Side-chain requirements for a minibinder against a PaaI family thioesterase

The site on this PaaI family thioesterase, from the Bacteroidota/Chlorobiota group, posed a problem of mixed chemistry: phenylalanines and prolines lay among charged and polar side chains. A binder had to cover nonpolar surface while accommodating neighbors that are costly to remove from water.

Target sequence: MNKTVEFFKAQIGKEITQSPSPVGMWLRPVLLNVEEGSIKTEIMIRPEMTNPAGMLHGGMIALISDEIIGATIATLEMSDFYPSVNLYTDFLNGAKLGEKITVETIIIRKGKNIINTECKIYNSHQKLIAKSQSNNIKANSKK

Starting sequence of the 81-residue helical binder: SDPVDGFFIFWLILFQSPSAAAAQGYNLSEEEFEAAYEEAKETLYRALVEKDGLSPEEARREADEFMEEQLRKYEERDREN

Here is the predicted structure of the unmutated complex.
């Protein structure tokens, strides 16, 4: 029984208002579903998240992907820290100010030292706007 | 101004260290920490009863044991020389 996942399931339907991740709190995600190795959230696009054309900024897509991937790795109850070593994002479509986007993650591979995670983002019409992948590597905490 | 809640403490204990928390500027009083810690335990307890069907006695034991183990690991993360 994954008690981390059970704790997070108690937050389903709620906006995350307190977090040790300041950017995670700033994103104001609503948790829609959580399982070991998979998270689904919803985020409202605010003016400060857009580019000059009023579309969700590519940098915000990368930030959102990285933040939710990190939370997804947390559901594995790993005792070690796994920082990101890369984030690869395909920007496929746009999303407008005021839309709700859906962010879905899934662990593709959980190895001894490397965790590979995929993140897909959909706009309010269920169209895929971005696809990201990240490798997270077990850190040595001593130097 | 907003008080620390059980979600914050749950995340902190499971995924941070005391030194990382201090580096991020989290200055929690012992009272604030204990209140949020108890809230996190209560949240886990309710989830175990409501979603996993444990008896109240089993759920309380499981929630307490889990959170105490995580707190122990949290406190130990910075103990190497």
């Amino acid at each position: 029984m994954n008690k981390t996942v059970e704790f997070f399931k108690a937050q389903i339907g709620k906006e995350i208002t307190q977090s040790p991740s300041p950017v995670g709190m700033w994103l104001r995600p609503v948790l829609l579903n959580v399982e070991e190795g998979s998270i689904k959230t919803e985020i409202m696009i605010r003016p400060e998240m857009t580019n000059p054309a009023g579309m969700l900024h590519g940098g915000m897509i990368a930030l959102i992907s990285d933040e939710i991937i990190g939370a997804t790795i947390a559901t594995l109850e790993m005792s070690d820290f796994y920082p990101s070593v890369n984030l690869y994002t395909d920007f496929l479509n746009g999303a407008k100010l005021g839309e709700k986007i859906t962010v879905e993650t899934i662990i593709i591979r959980k190895g001894k030292n490397i965790i590979n995670t995929e993140c897909k983002i959909y706009n309010s019409h269920q169209k895929l706007i971005a696809k990201s992948q990240s490798n997270n590597i077990k850190a040595n905490s001593k130097k | 101004s907003d008080p620390v809640d059980g979600f914050f403490i749950f995340w902190l204990i499971l995924f941070q260290s005391p030194s990382a928390a201090a580096a991020q500027g989290y200055n929690l009083s012992e009272e604030e920490f204990e209140a949020a810690y108890e809230e996190a335990k209560e949240t886990l307890y309710r989830a175990l009863v409501e979603k996993d069907g444990l008896s109240p006695e089993e759920a309380r034991r499981e929630a307490d044991e889990f959170m105490e183990e995580q707190l122990r690991k949290y406190e130990e993360r910075d103990r190497e020389n």

All structures and binding effects described here were computed, and none was measured. A script chose the mutations, and each variant was compared with the parent sequence, meaning the best design up to that point. Mutations always refer to the binder, and target residues are identified as such.

Variant 1. W11->Y replaced a helix 1 tryptophan that lay against target F8, P20, A71 and A74, and Q16->M replaced a loop glutamine with no steady contact. Given these mutations, the variant was expected to surpass the parent sequence in binding, and both were kept. Y11 touched target P20 and S21, while M16 also reached P20. Added nonpolar cover for the proline may have helped, although the two contributions were not separated.

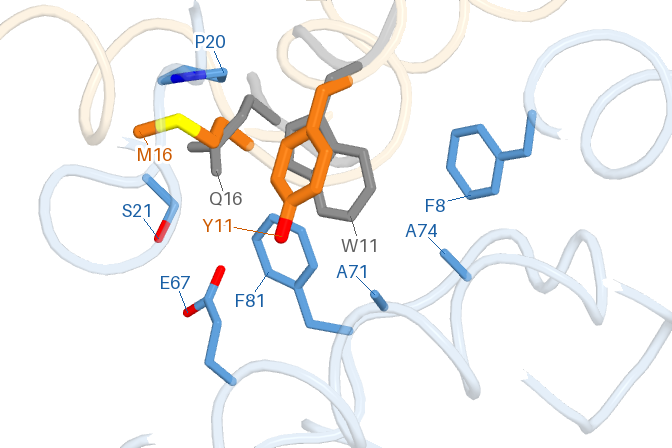
W11->Y and Q16->M near target F8, P20, S21, A71 and A74, with old side chains gray, new ones orange and target residues blue. These views use one predicted model apiece and draw its polar contacts as dashes; a bond that most other predictions lack is treated as absent in the text.

Variant 2. F7->A removed a helix 1 ring that contacted target F7, F8, Q11 and I16, and K51->Y replaced a helix 3 lysine that grazed target E6 and K9. Computationally, this binder bound less favorably than the parent sequence, and it was dropped. It could not be placed reliably on the target. Alanine probably left a hydrophobic gap, but the tyrosine may also have contributed.

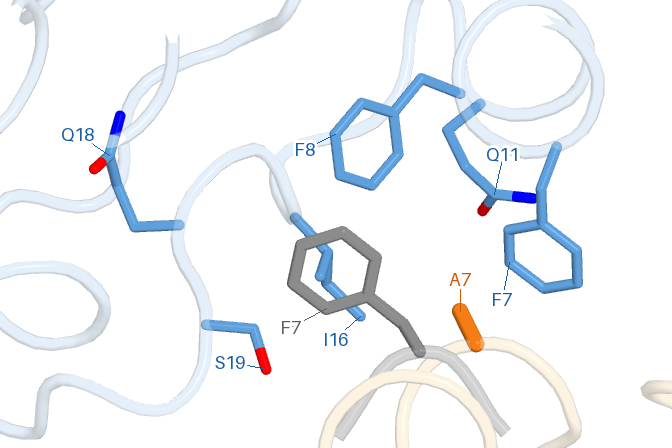
F7->A with target F7, F8, Q11 and I16.

Variant 3. F10->Y and F66->Y added hydroxyls to a helix 1 ring resting on target T4, F7 and F8 and a helix 4 ring resting on target K3. I read the prediction as a large loss for binding, and neither was kept. No dependable complex emerged. Burying a hydroxyl without a hydrogen-bond partner is costly, which could have applied at either position.

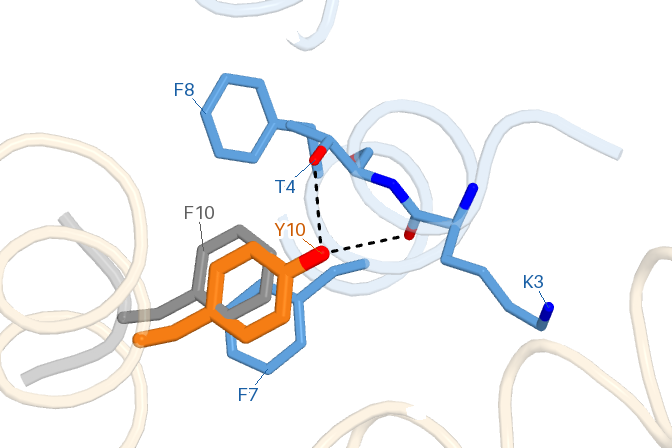
F10->Y with target K3, T4, F7 and F8.

Variant 4. E80->R reversed a charge in the binder's C-terminal tail, where the glutamate touched target K142. With this mutation, the variant was expected to roughly equal the parent sequence in binding, so the parent stayed. R80 touched target K143 instead. Such indifference to charge suggested a loose, solvent-exposed contact.

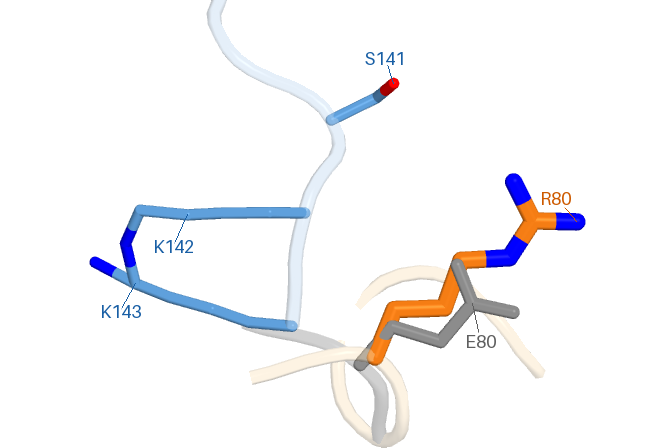
E80->R with target S141, K142 and K143.

Variant 5. K51->N shortened and neutralized the helix 3 lysine that brushed target E6 and K9. In the calculations, this binder bound more favorably than the parent sequence and replaced it. N51 formed a hydrogen bond to target E6. Elsewhere, binder D5 gained a backbone hydrogen bond to target Q18, and binder L44 met target F7. A short amide plausibly engaged the glutamate at less cost in flexibility than lysine could.

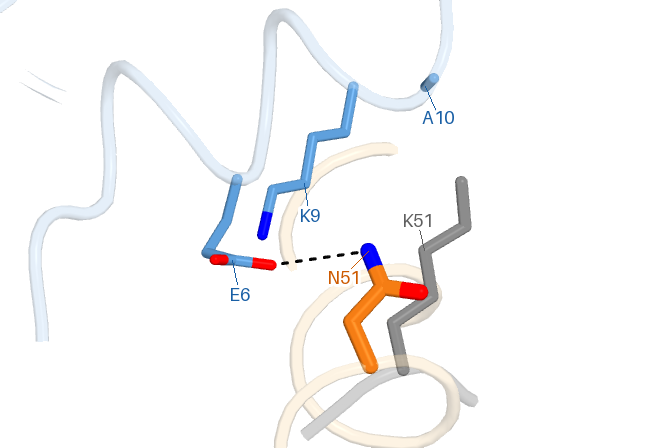
K51->N with target E6, K9 and A10.

Variant 6. D5->E lengthened a loop residue that touched target Q18 and made a backbone hydrogen bond to it, while F8->I replaced a helix 1 ring lying along target Q18, S19 and P20. The prediction amounted to a large loss for binding, and the pair was discarded. The binder's placement became uncertain. Branched isoleucine may have fitted this target loop less well than a flat ring, though an effect of E5 could not be excluded.

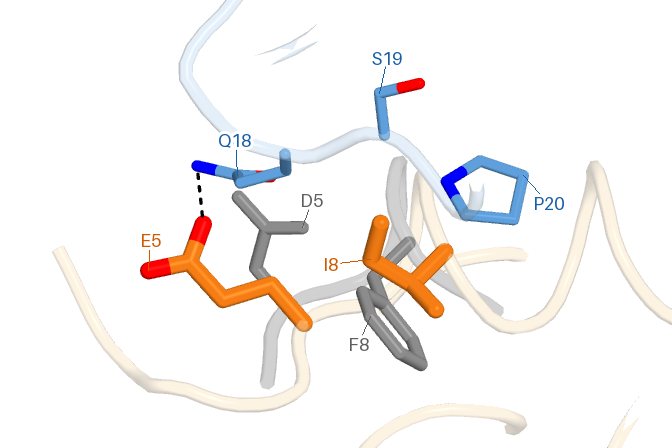
F8->I and D5->E with target Q18, S19 and P20.

Variant 7. F15->T removed a helix 1 ring touching target F8 and A74, and Q24->L replaced a helix 2 glutamine against target P22. Given both, the variant was expected to outperform the parent sequence in binding, and it became the new parent. T15 only skimmed target A74 and F81, and L24 kept the P22 contact. Binder Y11 exchanged target S21 for F8, while binder P3 and D5 lost their backbone hydrogen bonds to target Q18. Leucine may have suited the proline better, or the smaller threonine may have made room for Y11.

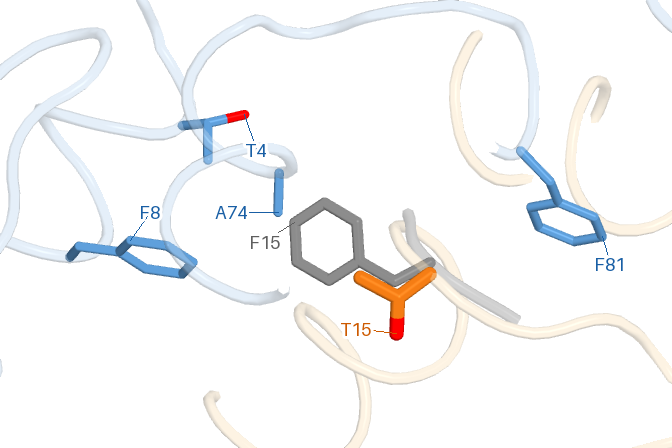
F15->T with target F8, A74 and F81.

Variant 8. A47->F enlarged a helix 3 alanine set against target E6, and K73->R altered a helix 4 lysine in marginal contact with target S79. Computationally, this binder bound far less favorably than the parent sequence and was rejected. No reliable binding arrangement was found. Crowding by the ring seemed a likelier cause than the conservative arginine, but neither was tested alone.

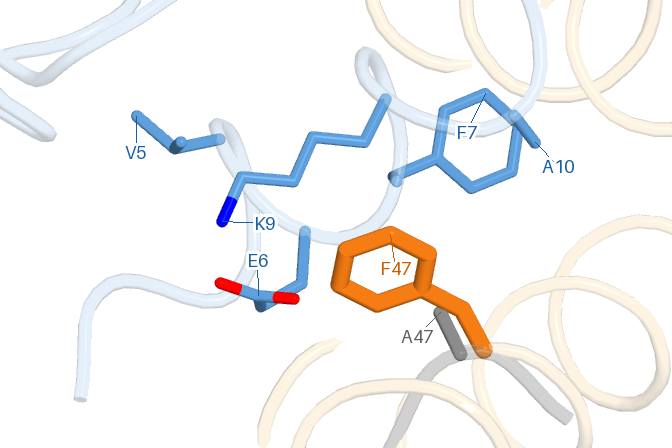
A47->F, superimposed on the parent's pose, with target E6, F7, K9 and A10.

Variant 9. F66->L replaced the helix 4 ring contacting target K3 and E77, and N81->Q extended the terminal residue, which grazed target N140. I took the computed result as a large loss for binding, and the parent sequence stood. The new contacts could not be assigned with confidence. Leucine may have supported the target lysine less well than an aromatic face, although the terminal mutation confounded this reading.

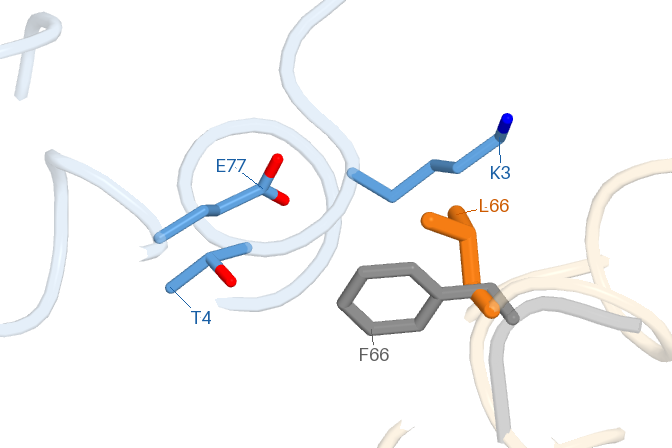
F66->L, overlaid on the parent's pose, with target K3, T4 and E77.

Variant 10. E62->F replaced a helix 4 glutamate that lay against target K3 and formed a salt bridge with it. With this mutation, the variant was expected to fall far short of the parent sequence in binding, and it was set aside. Modelling gave no trustworthy complex. The likely explanation was that a bulky, uncharged ring deprived the lysine of its charge partner.

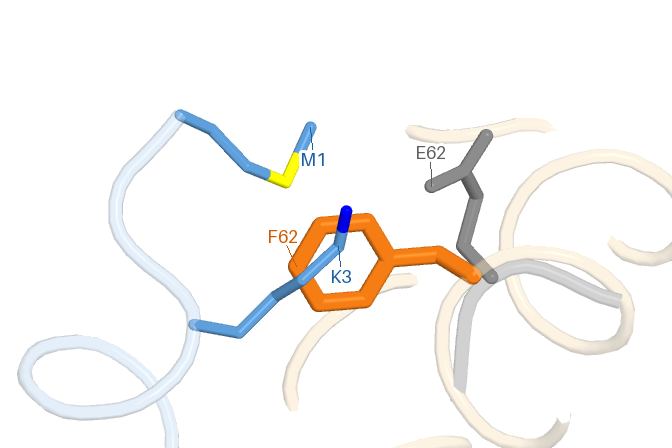
E62->F, superimposed on the parent's pose, with target M1 and K3.

Variant 11. M16->W enlarged the loop methionine on target P20, and E80->W replaced a tail glutamate that by then had no steady contact. As modelled, this binder bound less favorably than the parent sequence and was not retained. W16 touched target P20 and S21, while W80 brushed target S141. These contacts did not explain the decline.

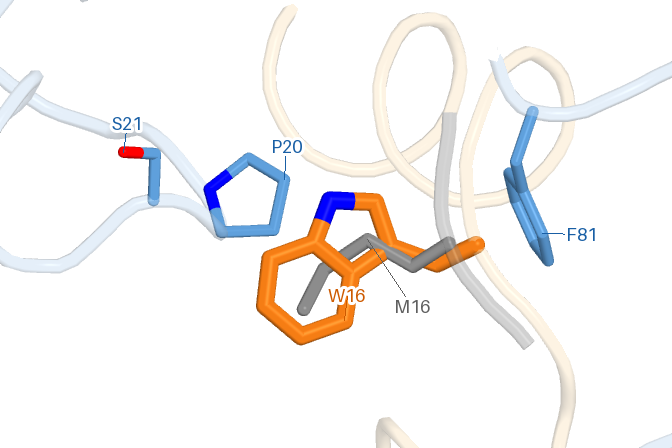
M16->W with target P20, S21 and F81.

Variant 12. F8->L replaced the ring along target Q18, S19 and P20, and L24->Q reverted the leucine on target P22. In my reading, the pair was a large predicted loss for binding, and both were dropped. L8 kept the same neighbors, but Q24 scarcely reached P22. Binder L12 left target P20, binder Y26 moved its hydrogen bond from the backbone of target P20 to that of S19, and binder P3 and D5 regained backbone hydrogen bonds to target Q18. Poorer cover of the two prolines may have outweighed the recovered bonds.

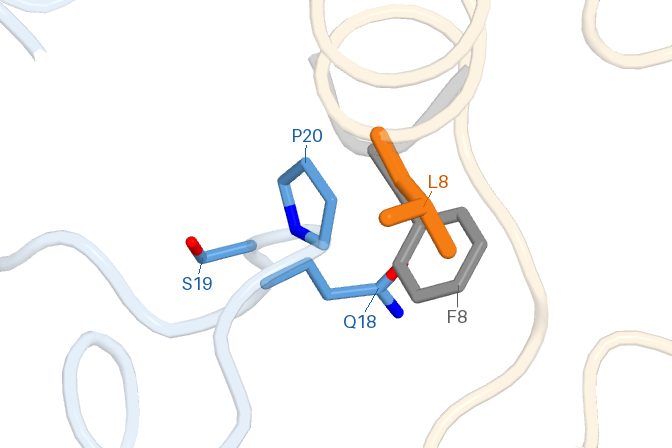
F8->L with target Q18, S19 and P20.

Variant 13. K73->E reversed the charge of the helix 4 lysine that lightly touched target S79. Given this mutation, the variant was expected to bind about as well as the parent sequence, which was retained. E73 made the same glancing contact, suggesting that charge mattered little at this edge of the interface.

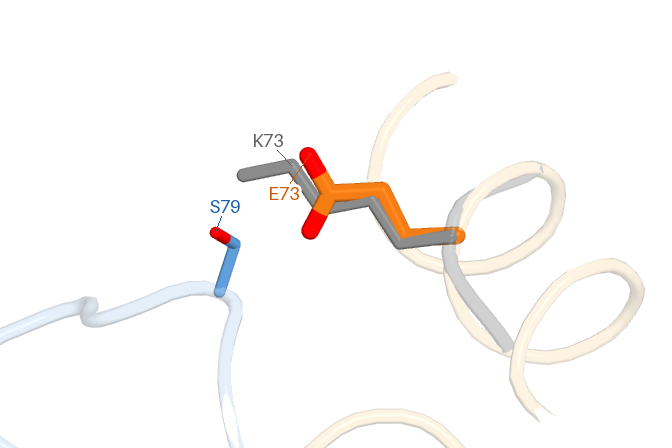
K73->E with target S79.

Variant 14. A21->F in helix 2 and E80->R in the tail changed two residues without steady target contacts. Computationally, this binder bound more favorably than the parent sequence, and both mutations were carried forward. Neither new side chain engaged the target consistently, and binder Y26 lost its hydrogen bond to the backbone of target P20, so the contacts left the gain unexplained. E80->R alone had made little difference in an earlier parent, but A21->F was not isolated.

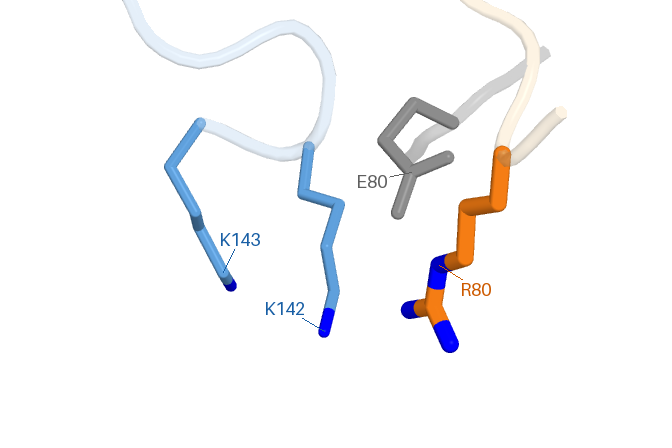
E80->R with target K142 and K143.

Variant 15. F7->L put a smaller aliphatic side chain in place of the ring among target F7, F8, Q11 and I16. I read the prediction as a large loss for binding, and the mutation was rejected. The binder no longer had a well-defined position. Together with variant 2, this suggested that the cluster called for phenylalanine's size and aromatic shape as well as its hydrophobicity.

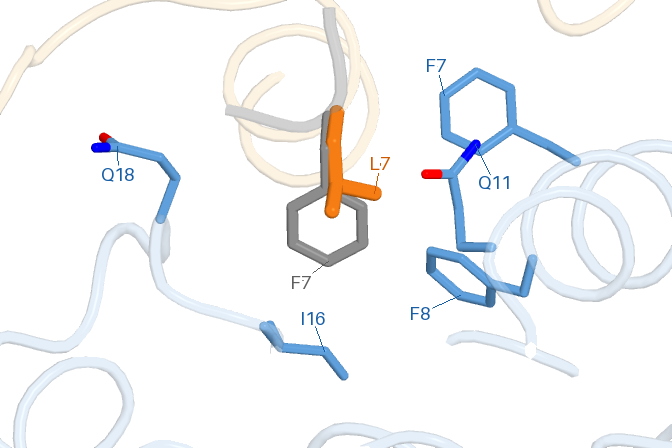
F7->L with target F7, F8, Q11 and I16.

Variant 16. F8->L, this time alone, replaced the ring spanning target Q18, S19 and P20. With this mutation, the variant was expected to fall far below the parent sequence in binding, and it was discarded. L8 retained those partners, and binder P3 and D5 gained backbone hydrogen bonds to target Q18. However, binder Y11 lost target F8, and binder L24 slid from target P22 to P20. The flat ring probably seated the binder in a way that leucine could not reproduce.

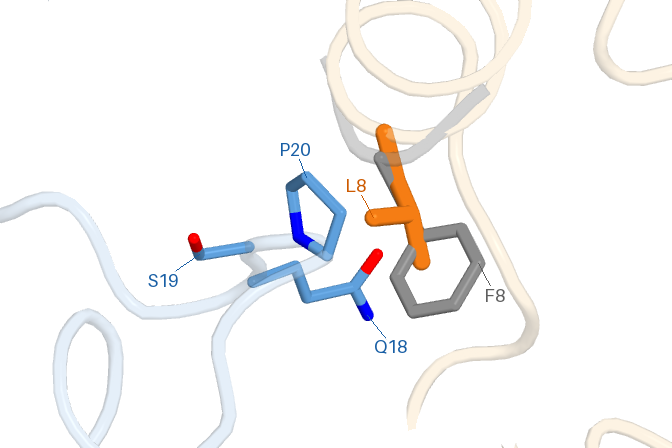
F8->L beside the target loop residues Q18, S19 and P20.

Variant 17. L14->E placed a charge at a helix 1 position touching target A74, and E62->D shortened the glutamate salt-bridged to target K3. In the calculations, this binder bound less favorably than the parent sequence and was not kept. E14 formed a hydrogen bond to target T4, while D62 still touched K3 but lacked the salt bridge. Aspartate's shorter reach, the lost nonpolar contact or both may have been responsible.

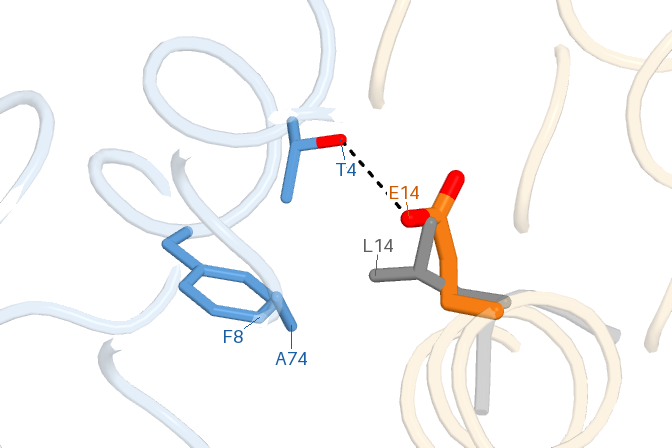
L14->E with target T4, F8 and A74.

Variant 18. F8->M exchanged the ring on target Q18, S19 and P20 for a flexible chain, and L48->D replaced a helix 3 leucine against target M1 and E6. The computed outcome was, as I saw it, a large loss for binding, and the parent sequence stood. No convincing placement was obtained. Losing the ring fitted the earlier results at binder position 8, and aspartate may also have repelled target E6.

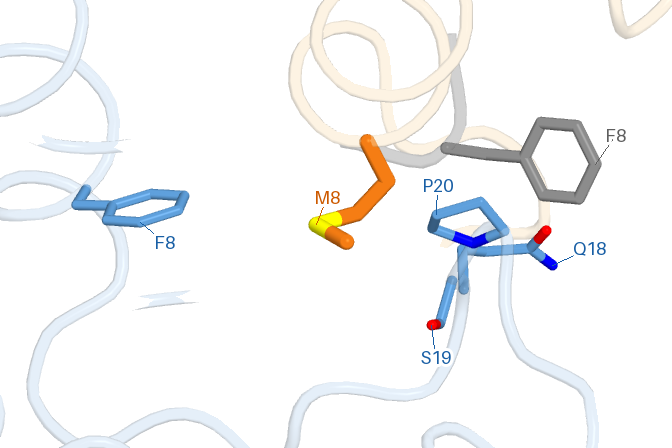
F8->M with target F8, Q18, S19 and P20.

Variant 19. Y11->W restored tryptophan where tyrosine touched target F8, P20 and A71, and M16->A truncated the methionine on target P20. Given these mutations, the variant was expected to fall short of the parent sequence in binding, and neither was adopted. W11 kept the same partners, whereas A16 left P20 and only grazed target F81. Binder F7 gained target Q18, and binder L24 gained target P20. The missing methionine contact was a plausible cause, but positions 11 and 16 had again changed together.

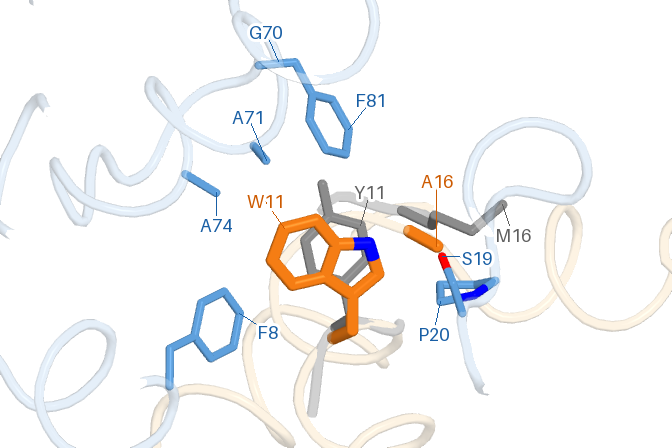
Y11->W and M16->A with target F8, P20, A71 and F81.

The best design overall was variant 14, which was predicted to bind far better than the starting design and had a confidently modelled interface. It carried W11->Y, F15->T, Q16->M, A21->F, Q24->L, K51->N and E80->R.

Final sequence: SDPVDGFFIFYLILTMSPSAFAALGYNLSEEEFEAAYEEAKETLYRALVENDGLSPEEARREADEFMEEQLRKYEERDRRN

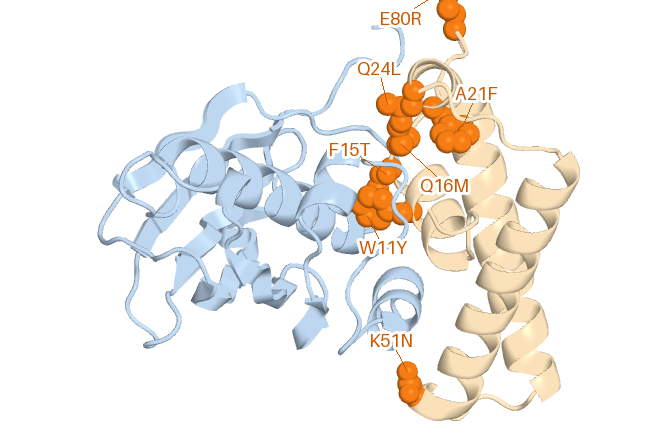
The whole final complex, with the target pale blue, the binder pale orange and side chains that differ from the start shown as orange spheres.

The predictions favored an aromatic core on binder helix 1, with F7 among target F7, F8, Q11 and I16, and binder F8 along target Q18 to P20. Leucine alone at either position caused a large predicted loss. Binder F10 completed this core, although it was only changed in a pair. Around it, the favored designs covered target P20 with Y11 and M16 and target P22 with L24, and carried a small threonine at position 15. These preferences also rested on paired mutations.

On the target's N-terminal helix, the predictions favored polar partners of suitable length: glutamate at binder position 62 for target K3, and asparagine at 51 for target E6. With less certainty, they supported keeping a small residue at binder position 47, a nonpolar one at 48 and phenylalanine at 66.

The changes most clearly disfavored were replacing the rings at binder positions 7 and 8 and exchanging the acid at 62 for a ring. Paired mutations also cautioned against hydroxyls at 10 and 66 and acids at 14 and 48, whereas single charge reversals at the peripheral positions 73 and 80 made little predicted difference. Extra hydrogen bonds to target Q18 did not make up for a missing core ring.